# Nanobody edits at the surface of an ADF-H domain

## The target and its site

The target is an ADF-H (actin-depolymerizing factor homology) domain-containing protein from Opisthokonta, and the sequence used may be one domain of it. The binder is a 112-residue nanobody (VHH), numbered sequentially rather than by an antibody scheme.

Target sequence: MADVSDPSIAEAYLDVRNDKSETNWLLLDYESDRSDKLKLTQTGTGGLKELQEHLDDGKASFAYVRVTFSNDEQSTREKFALVVWIGPDCKVMRRAKVSVHTADVKNVLRVYSIEVAAREKDDLREEPIILRMRKAGGASYDGI

Starting nanobody: EVQLVESGGGLVQAGGSLRLSCVASGITVSENLLAWYRQPPGNERDWVATIYKEYIRYADSVKGRFTVSRDNAKNTLYLQMNSLEPEDTATYYCWDLLDNIWGQGTLVTVSS

Backbone model:
């Protein structure tokens, strides 16, 4: 299990979900190589492109990002992605735990349209992600 | 529908103890991310403690004095407050972080 009890994680999740907030991504890292405690490393307002710049090739990380895109010339949509990052230099023991730890992360970062299994920074290019979000379509959210 | 109801607040002398309860419905306290917050008079809400499964975290200001526990059969979260100080005077809330649901709060007043 992963320790997701740091209140800043849930607070940042609610902030990213708030459509009146400029914050549109959050990044979780482990506190150390030997710890299963997650911490809120950073939030930001620059979307997927900015998030990519903060991913570390030697780490596994979790992120949650609001992606805004045009539905047509007169409307936009916002959808959310859960990003599970495993960097190419991530240690084997860390990598082996990520799938189990993702379940605990999903208990906090619950509402998203797609889950992105990212292994290199180009996996976070916006165009392919938006295409996946359109196909995931549907229902939901939020609306409101 | 999630509901949280706090109780157990009251007036207590400095150095005393008090146990707060938060009865939950619509969620299970054993599986959900729950927290205690407090709002001192005229101030913002401050984090006190968070519980997620077996993991419990405390604010530095309450470590060693406050203990979170739960009773799964009663679906109730507890905050045991020991060695109370006047600075602990506040309305105490439990919070279901994921659903963003707060209880109505229970007032604790610690007199010197």
């Amino acid at each position: 299990m992963a320790d997701v009890s740091d209140p800043s994680i849930a607070e940042a999740y609610l902030d990213v979900r708030n459509d009146k907030s400029e914050t549109n991504w959050l990044l979780l890292d482990y506190e150390s190589d030997r710890s299963d405690k997650l911490k809120l490393t950073q939030t930001g307002t620059g979307g997927l492109k900015e998030l990519q710049e903060h991913l570390d090739d030697g780490k596994a990380s979790f992120a949650y990002v609001r992606v805004t895109f045009s539905n047509d010339e007169q409307s936009t949509r916002e959808k959310f992605a859960l990003v599970v990052w495993i960097g190419p230099d991530c240690k084997v023991m860390r990598r082996a735990k990520v799938s189990v730890h993702t379940a605990d992360v999903k208990n906090v970062l619950r509402v998203y349209s797609i889950e992105v299994a990212a292994r290199e920074k180009d996996d976070l290019r916006e165009e392919p992600i938006i295409l996946r979000m359109r196909k995931a379509g549907g229902a939901s959210y939020d609306g409101i | 529908e999630v509901q949280l109801v706090e109780s157990g607040g009251g007036l207590v002398q400095a150095g005393g103890s008090l146990r707060l309860s938060c009865v939950a419905s619509g969620i299970t306290v054993s599986e959900n991310l729950l927290a205690w917050y407090r709002q001192p008079p005229g101030n913002e809400r401050d984090w006190v403690a968070t519980i997620y499964k077996e993991y419990i975290r405390y604010a530095d200001s309450v470590k060693g004095r406050f203990t979170v526990s739960r009773d799964n059969a009663k679906n109730t979260l507890y905050l045991q407050m020991n060695s109370l100080e006047p600075e602990d005077t506040a309305t105490y809330y439990c919070w279901d972080l994921l659903d963003n649901i707060w209880g109505q709060g229970t007032l604790v007043t610690v007199s010197s």

The site spans the target's N-terminal loop (D3, V4, S5, D6), the helix that follows (P7, A10, E11, L14), and N107 and V108 of another helix. Target loop residues E31, K37 and R110 and strand residue L38 border it. All structures and effects on binding are computational predictions, not measurements. Each design is made from, and compared with, the best so far, called the working design, which is initially the starting nanobody.

## Contacts across the three CDRs

In the N32K/T50N/L98R variant, the binder's predicted hold on the target is much weaker. Beforehand, binder N32 in CDR1 has no steady contact, T50 in CDR2 rests against target S5, and L98 in CDR3 lies against target N107, V108 and R110. The variant cannot be placed reliably. Arginine at 98 would trade a hydrophobic contact for a positive charge beside target R110, but the three effects cannot be separated.

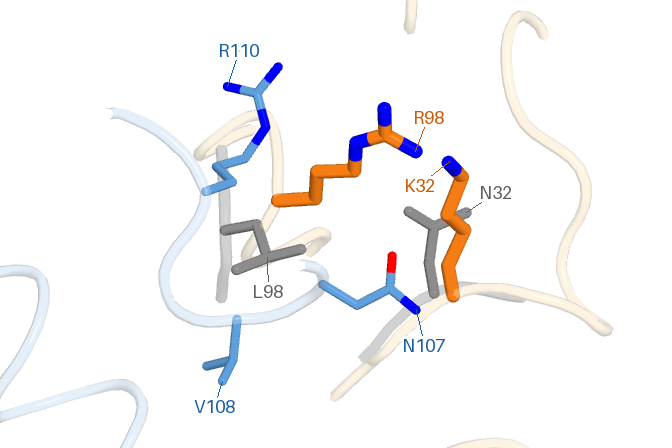
Binder edits L98R and N32K near target N107, V108 and R110, with old side chains gray, new ones orange and target residues blue. Dashes in these pictures mark polar contacts in a single prediction; only those that persist from model to model count as bonds in the text.

Introducing Y52Q into the binder decreases its predicted affinity. Binder Y52 in CDR2 covers target V4, S5, D104 and N107 and hydrogen-bonds to the last two. With glutamine, the binding mode becomes uncertain. Glutamine can still hydrogen-bond, so the loss may reflect the missing breadth and rigidity of the ring.

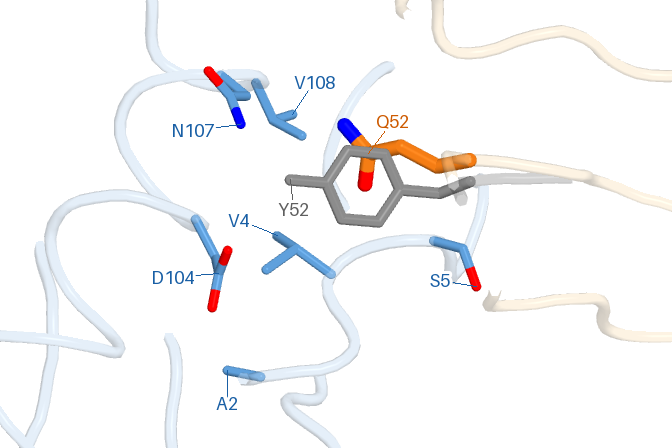
Binder edit Y52Q with target V4, S5, D104 and N107.

T50V/N100D leaves the modelled hold much looser than in the working design. Binder T50 originally meets target S5, and N100 in CDR3 meets target L14. One edit removes a hydroxyl and the other adds a negative charge, but no dependable structure emerges to show which matters.

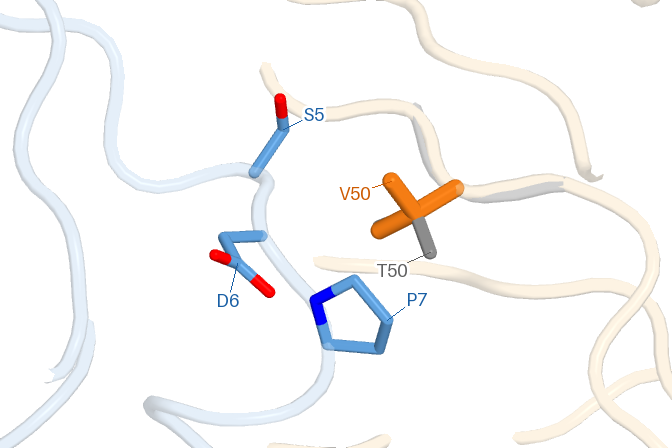
Binder edit T50V, laid onto the earlier design's pose, with target S5, D6 and P7.

When L33I is introduced, predicted binding is weakened. Binder L33 in CDR1 sits against target V108, whereas the isoleucine variant has no well-defined placement. The two residues are equally large and similarly hydrophobic, which points to shape: isoleucine branches next to the backbone and may fit this space less well.

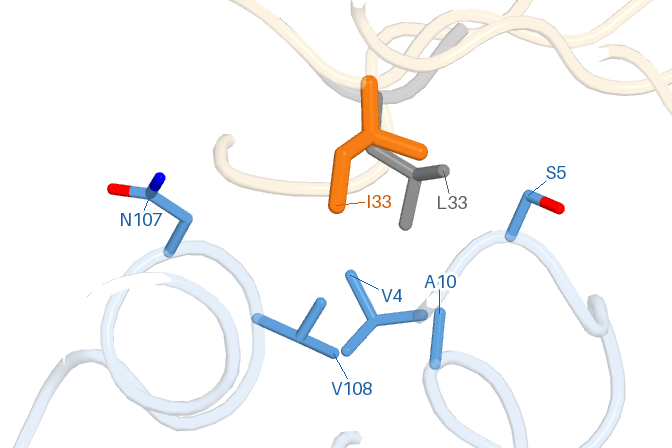
Binder edit L33I with target S5, A10 and V108.

In the Y52F/Y55E/R57Y variant, the computed hold is far weaker, and the complex is poorly defined. All three positions lie in CDR2. Binder Y52 loses its hydrogen-bonding hydroxyl, and Y55, which lies along target M1 to D3 and hydrogen-bonds to the M1 backbone, becomes acidic. Binder R57 gives up the side chain that forms salt bridges with target D3 and E31 and a hydrogen bond with S5. Removing a positive charge and adding a negative one plausibly suits this acidic patch badly.

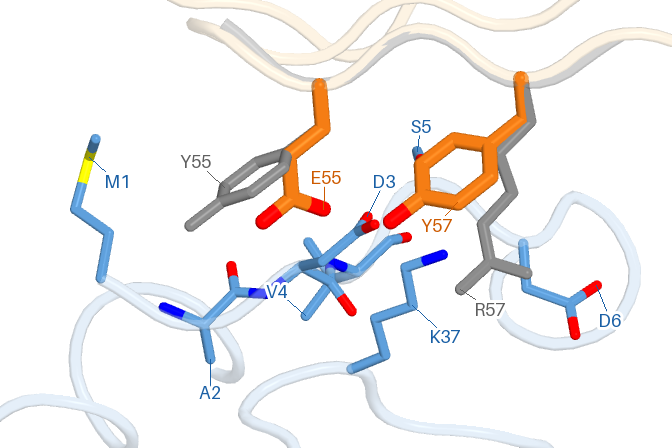
Binder edits R57Y and Y55E, laid onto the earlier design's pose, with target M1, D3, S5 and D6.

## CDR2, CDR3 and the helical face

Introducing Y55N/W95R/N100D greatly increases predicted affinity, and this becomes the working design. Binder W95 in CDR3 lay against target E11 and L14; R95 instead forms a salt bridge with E11. Binder N55 keeps only the contact with target D3, and D100 touches L14 as asparagine did. Elsewhere, binder L97 gains contact with target P7, while Y52 leaves D104 and fits less closely against N107. Pairing the exposed glutamate with a positive charge is an attractive explanation, although no edit is tested alone.

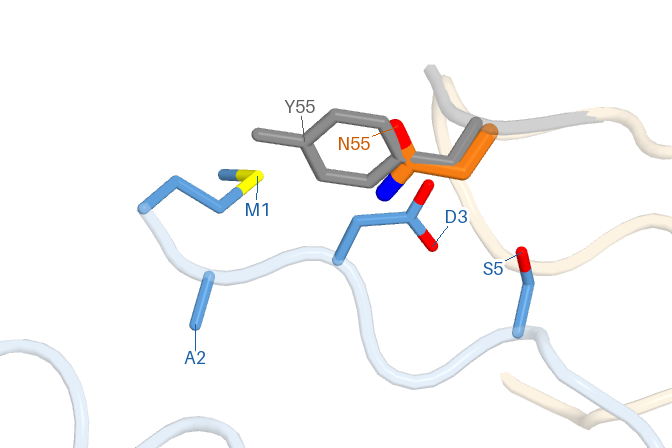
Binder edit Y55N with target M1, A2, D3 and S5.

E54I/R95I/L98W leaves the predicted hold much looser. Binder I54 loses the contact that E54 made with target M1, and I95 has no steady partner, so the salt bridge to E11 disappears. The bulkier W98 reaches target Y13 as well as V108 and R110, but lacks L98's backbone hydrogen bond to R110. The binder also shifts: L33 meets target A10 and T50 moves from S5 to P7 and E11, while framework Y37 and W47 release target E11 and P7, respectively. The new contacts apparently do not repay those lost.

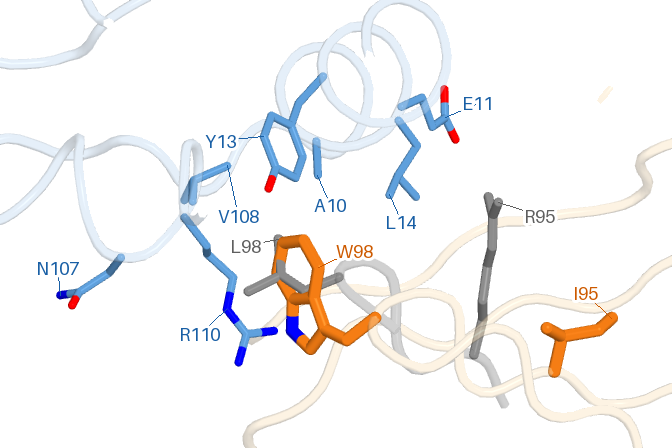
Binder edits L98W and R95I with target E11, Y13, V108 and R110.

When Y52R/R95E/L97V is introduced, computed binding is severely weakened and no arrangement is trustworthy. The edits replace binder Y52, which touches target V4 and hydrogen-bonds to N107, shorten L97 against target P7, and reverse the charge facing target E11. Repulsion between the two glutamates is a likely contributor, though the other edits may also cost something.

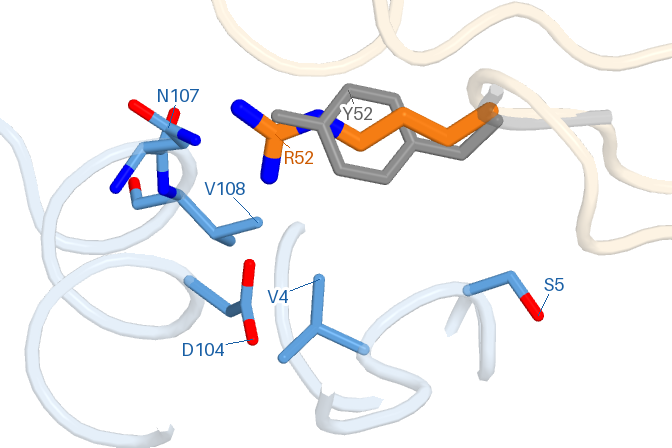
Binder edit Y52R, laid onto the earlier design's pose, with target V4, S5 and N107.

## CDR2 and the acidic patch

In the R57A variant, the predicted hold is much weaker. In the working design, binder R57 forms salt bridges with target D3, D6 and E31, hydrogen-bonds to S5, and lies along S5 and D6. Alanine can supply neither the charge nor the reach, and the binder no longer settles in a clear position. This single edit suggests that the arginine anchors CDR2.

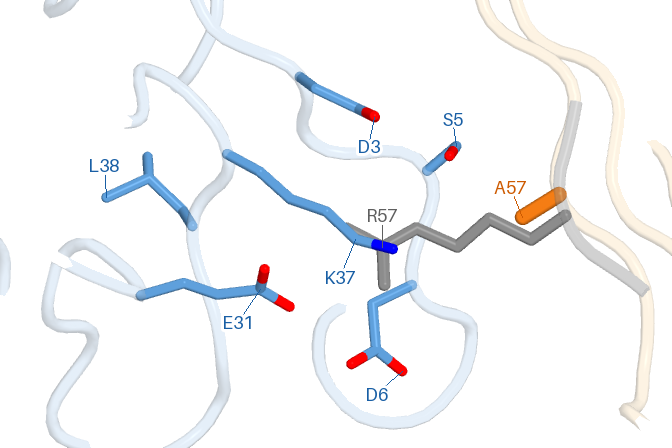
Binder edit R57A with target D3, S5, D6 and E31.

Introducing N55D/R57Y/L97F sharply decreases modelled affinity and leaves the docking unresolved. Binder N55, which touches target D3, becomes a like-charged neighbor just as the compensating R57 is removed. Phenylalanine also adds bulk where binder L97 meets target P7. The charge changes could account for the result, so little is learned about F97.

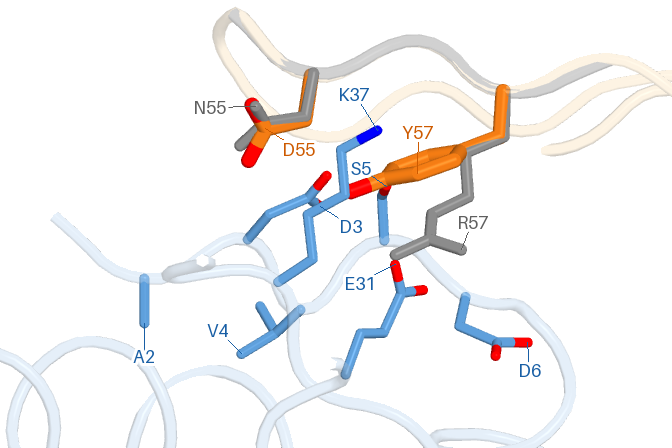
Binder edits R57Y and N55D, laid onto the earlier design's pose, with target D3, S5, D6 and E31.

K53R/R57L leaves the computed hold far looser, with no reliable complex. Binder K53 only grazes target N107, and arginine preserves its charge. Leucine at 57 is the more drastic change, placing hydrocarbon where the target offers carboxylates.

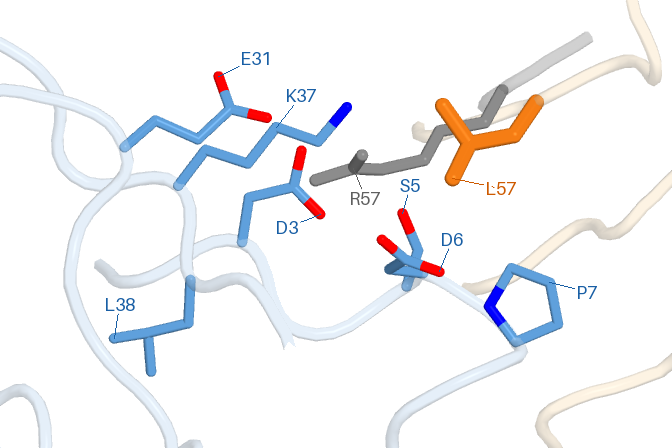
Binder edit R57L, from the K53R/R57L design, with target D3, S5, D6 and E31.

When R57L is introduced alone, predicted binding is again greatly weakened and the placement uncertain. K53R is therefore not needed for such a loss. Leucine restores some of the bulk that alanine lacks, but it cannot pair with target D3, D6 or E31 or hydrogen-bond to S5.

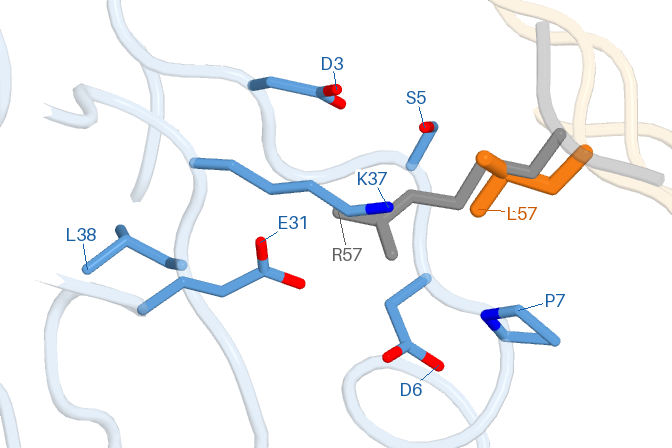
The single binder edit R57L with target D3, S5, D6 and E31.

## CDR1 and neighboring CDR2 positions

In the N32R variant, the predicted hold is stronger, and the edit is carried forward. Binder N32 had no steady partner, whereas R32 comes close to the like charge of target R110. Binder L98 also loses its packing against R110. Neither change looks favorable, and the contacts do not explain the gain.

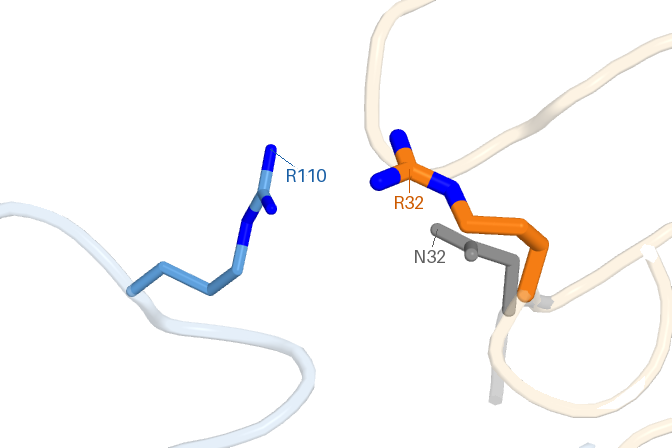
Binder edit N32R with target R110.

Introducing L33V markedly decreases predicted affinity. Binder L33 lies against target S5 in this working design, and the valine variant yields no credible binding mode. Like isoleucine, valine branches beside the backbone, and it is also smaller. Both results suggest that the position needs leucine's shape and reach.

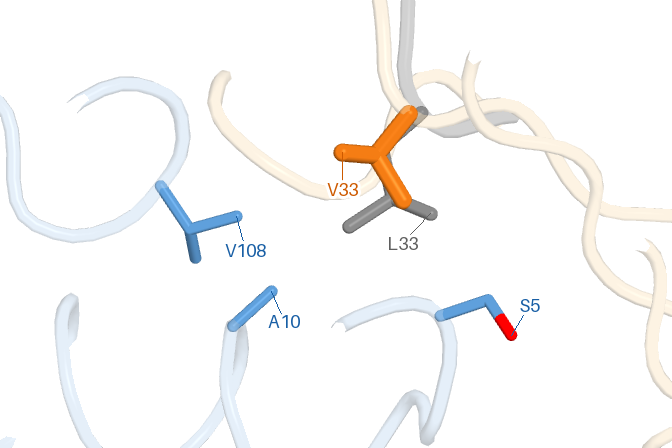
Binder edit L33V with target S5, A10 and V108.

R32W/T50V leaves the modelled hold tighter, and this becomes the working design. Binder W32 only brushes target R110 but removes the like-charge pairing, and L98 settles against R110 again. Binder V50 contacts target P7 instead of S5, a reasonable match of nonpolar surfaces, while R57 fits less closely against S5. Either edit may be responsible. T50V earlier accompanied a large predicted loss, so its value may depend on the surrounding sequence.

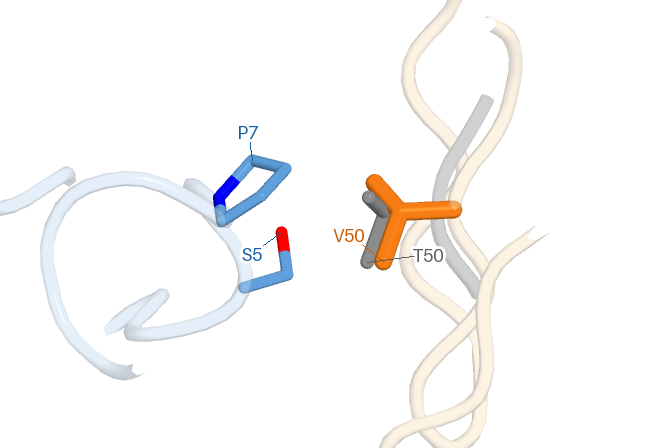
Binder edit T50V with target S5 and P7.

## CDR2 and the target's N-terminal loop

When R57Y is introduced, predicted binding is greatly weakened. Binder R57 here forms a salt bridge with target D3, hydrogen-bonds to S5 and rests against D6. Tyrosine is large and can donate a hydrogen bond, yet the variant has no dependable orientation. Those properties appear insufficient without the positive charge.

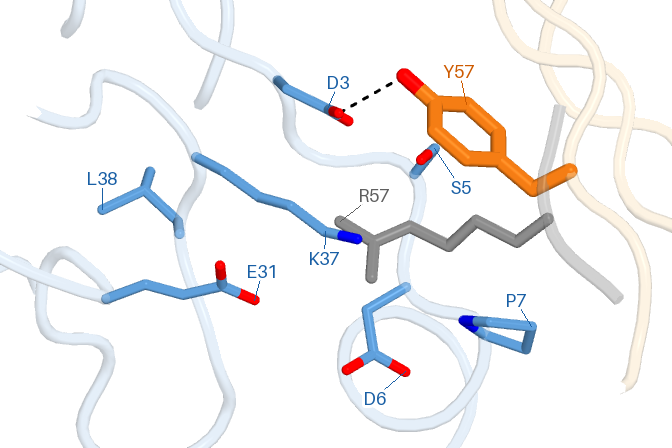
Binder edit R57Y with target D3, S5, D6 and E31.

In the V50T/R57K variant, the computed hold is much weaker. Binder T50 returns from target P7 to S5, and Y52 gains a hydrogen bond to target N107. Binder K57 forms a salt bridge with target D6, but lacks arginine's links to D3 and S5 and approaches the like charge of target K37. Charge alone may not replace arginine's broad hydrogen-bonding group, although the simultaneous reversion at 50 prevents a firm assignment.

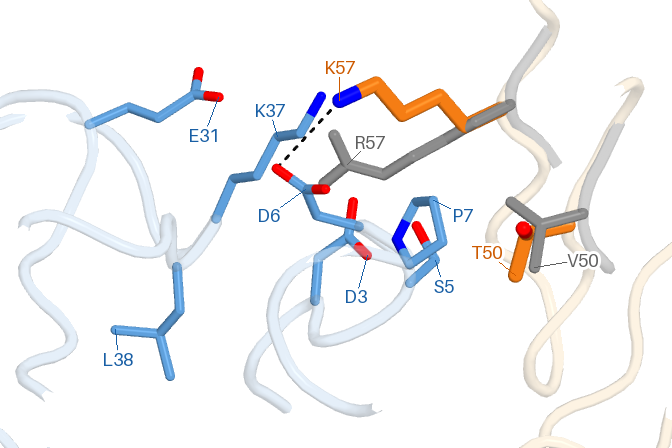
Binder edits R57K and V50T with target D3, S5, D6, P7 and K37.

## The interface as a whole

The best design carries N32W/T50V/Y55N/W95R/N100D relative to the start. It is predicted to bind far better than the starting nanobody, with a confidently modelled interface.

Final nanobody: EVQLVESGGGLVQAGGSLRLSCVASGITVSEWLLAWYRQPPGNERDWVAVIYKENIRYADSVKGRFTVSRDNAKNTLYLQMNSLEPEDTATYYCRDLLDDIWGQGTLVTVSS

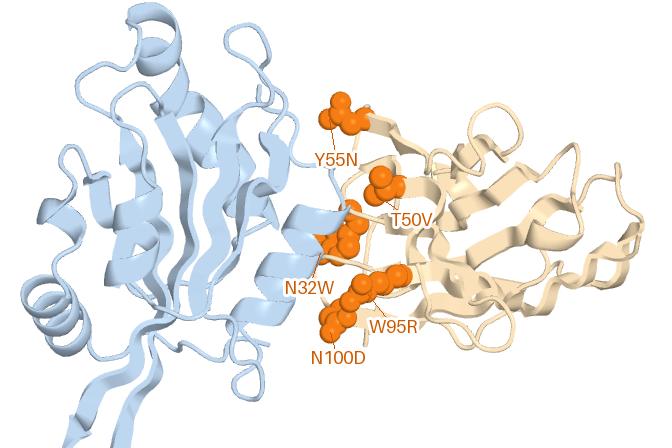
The final complex, with the target pale blue, the binder pale orange and side chains that differ from the start as orange spheres.

The predictions favor positive side chains facing the target's acidic groups. The clearest case is binder R57 at target D3, S5 and D6, where alanine, leucine and tyrosine each cause a large predicted loss on their own. Arginine is also favored at binder 95, opposite target E11, though only combined edits support this. Framework Y37 hydrogen-bonds to the same glutamate, and binder D99 pairs with target R110.

Around these charges, the predictions favor closely fitting nonpolar and aromatic residues. Binder W47, V50 and L97 surround target P7, L33 and L98 meet target V108, and Y52 covers target V4 and S5. Binder N55 and D100 touch target D3 and L14, respectively, and W32 lies at the edge, but their separate contributions are unknown.

The predictions most directly argue against removing R57, placing isoleucine or valine at binder 33, or exchanging the Y52 ring for glutamine. Less directly, they discourage acidic residues at binder 55 or 95 and replacing L98 with arginine or tryptophan.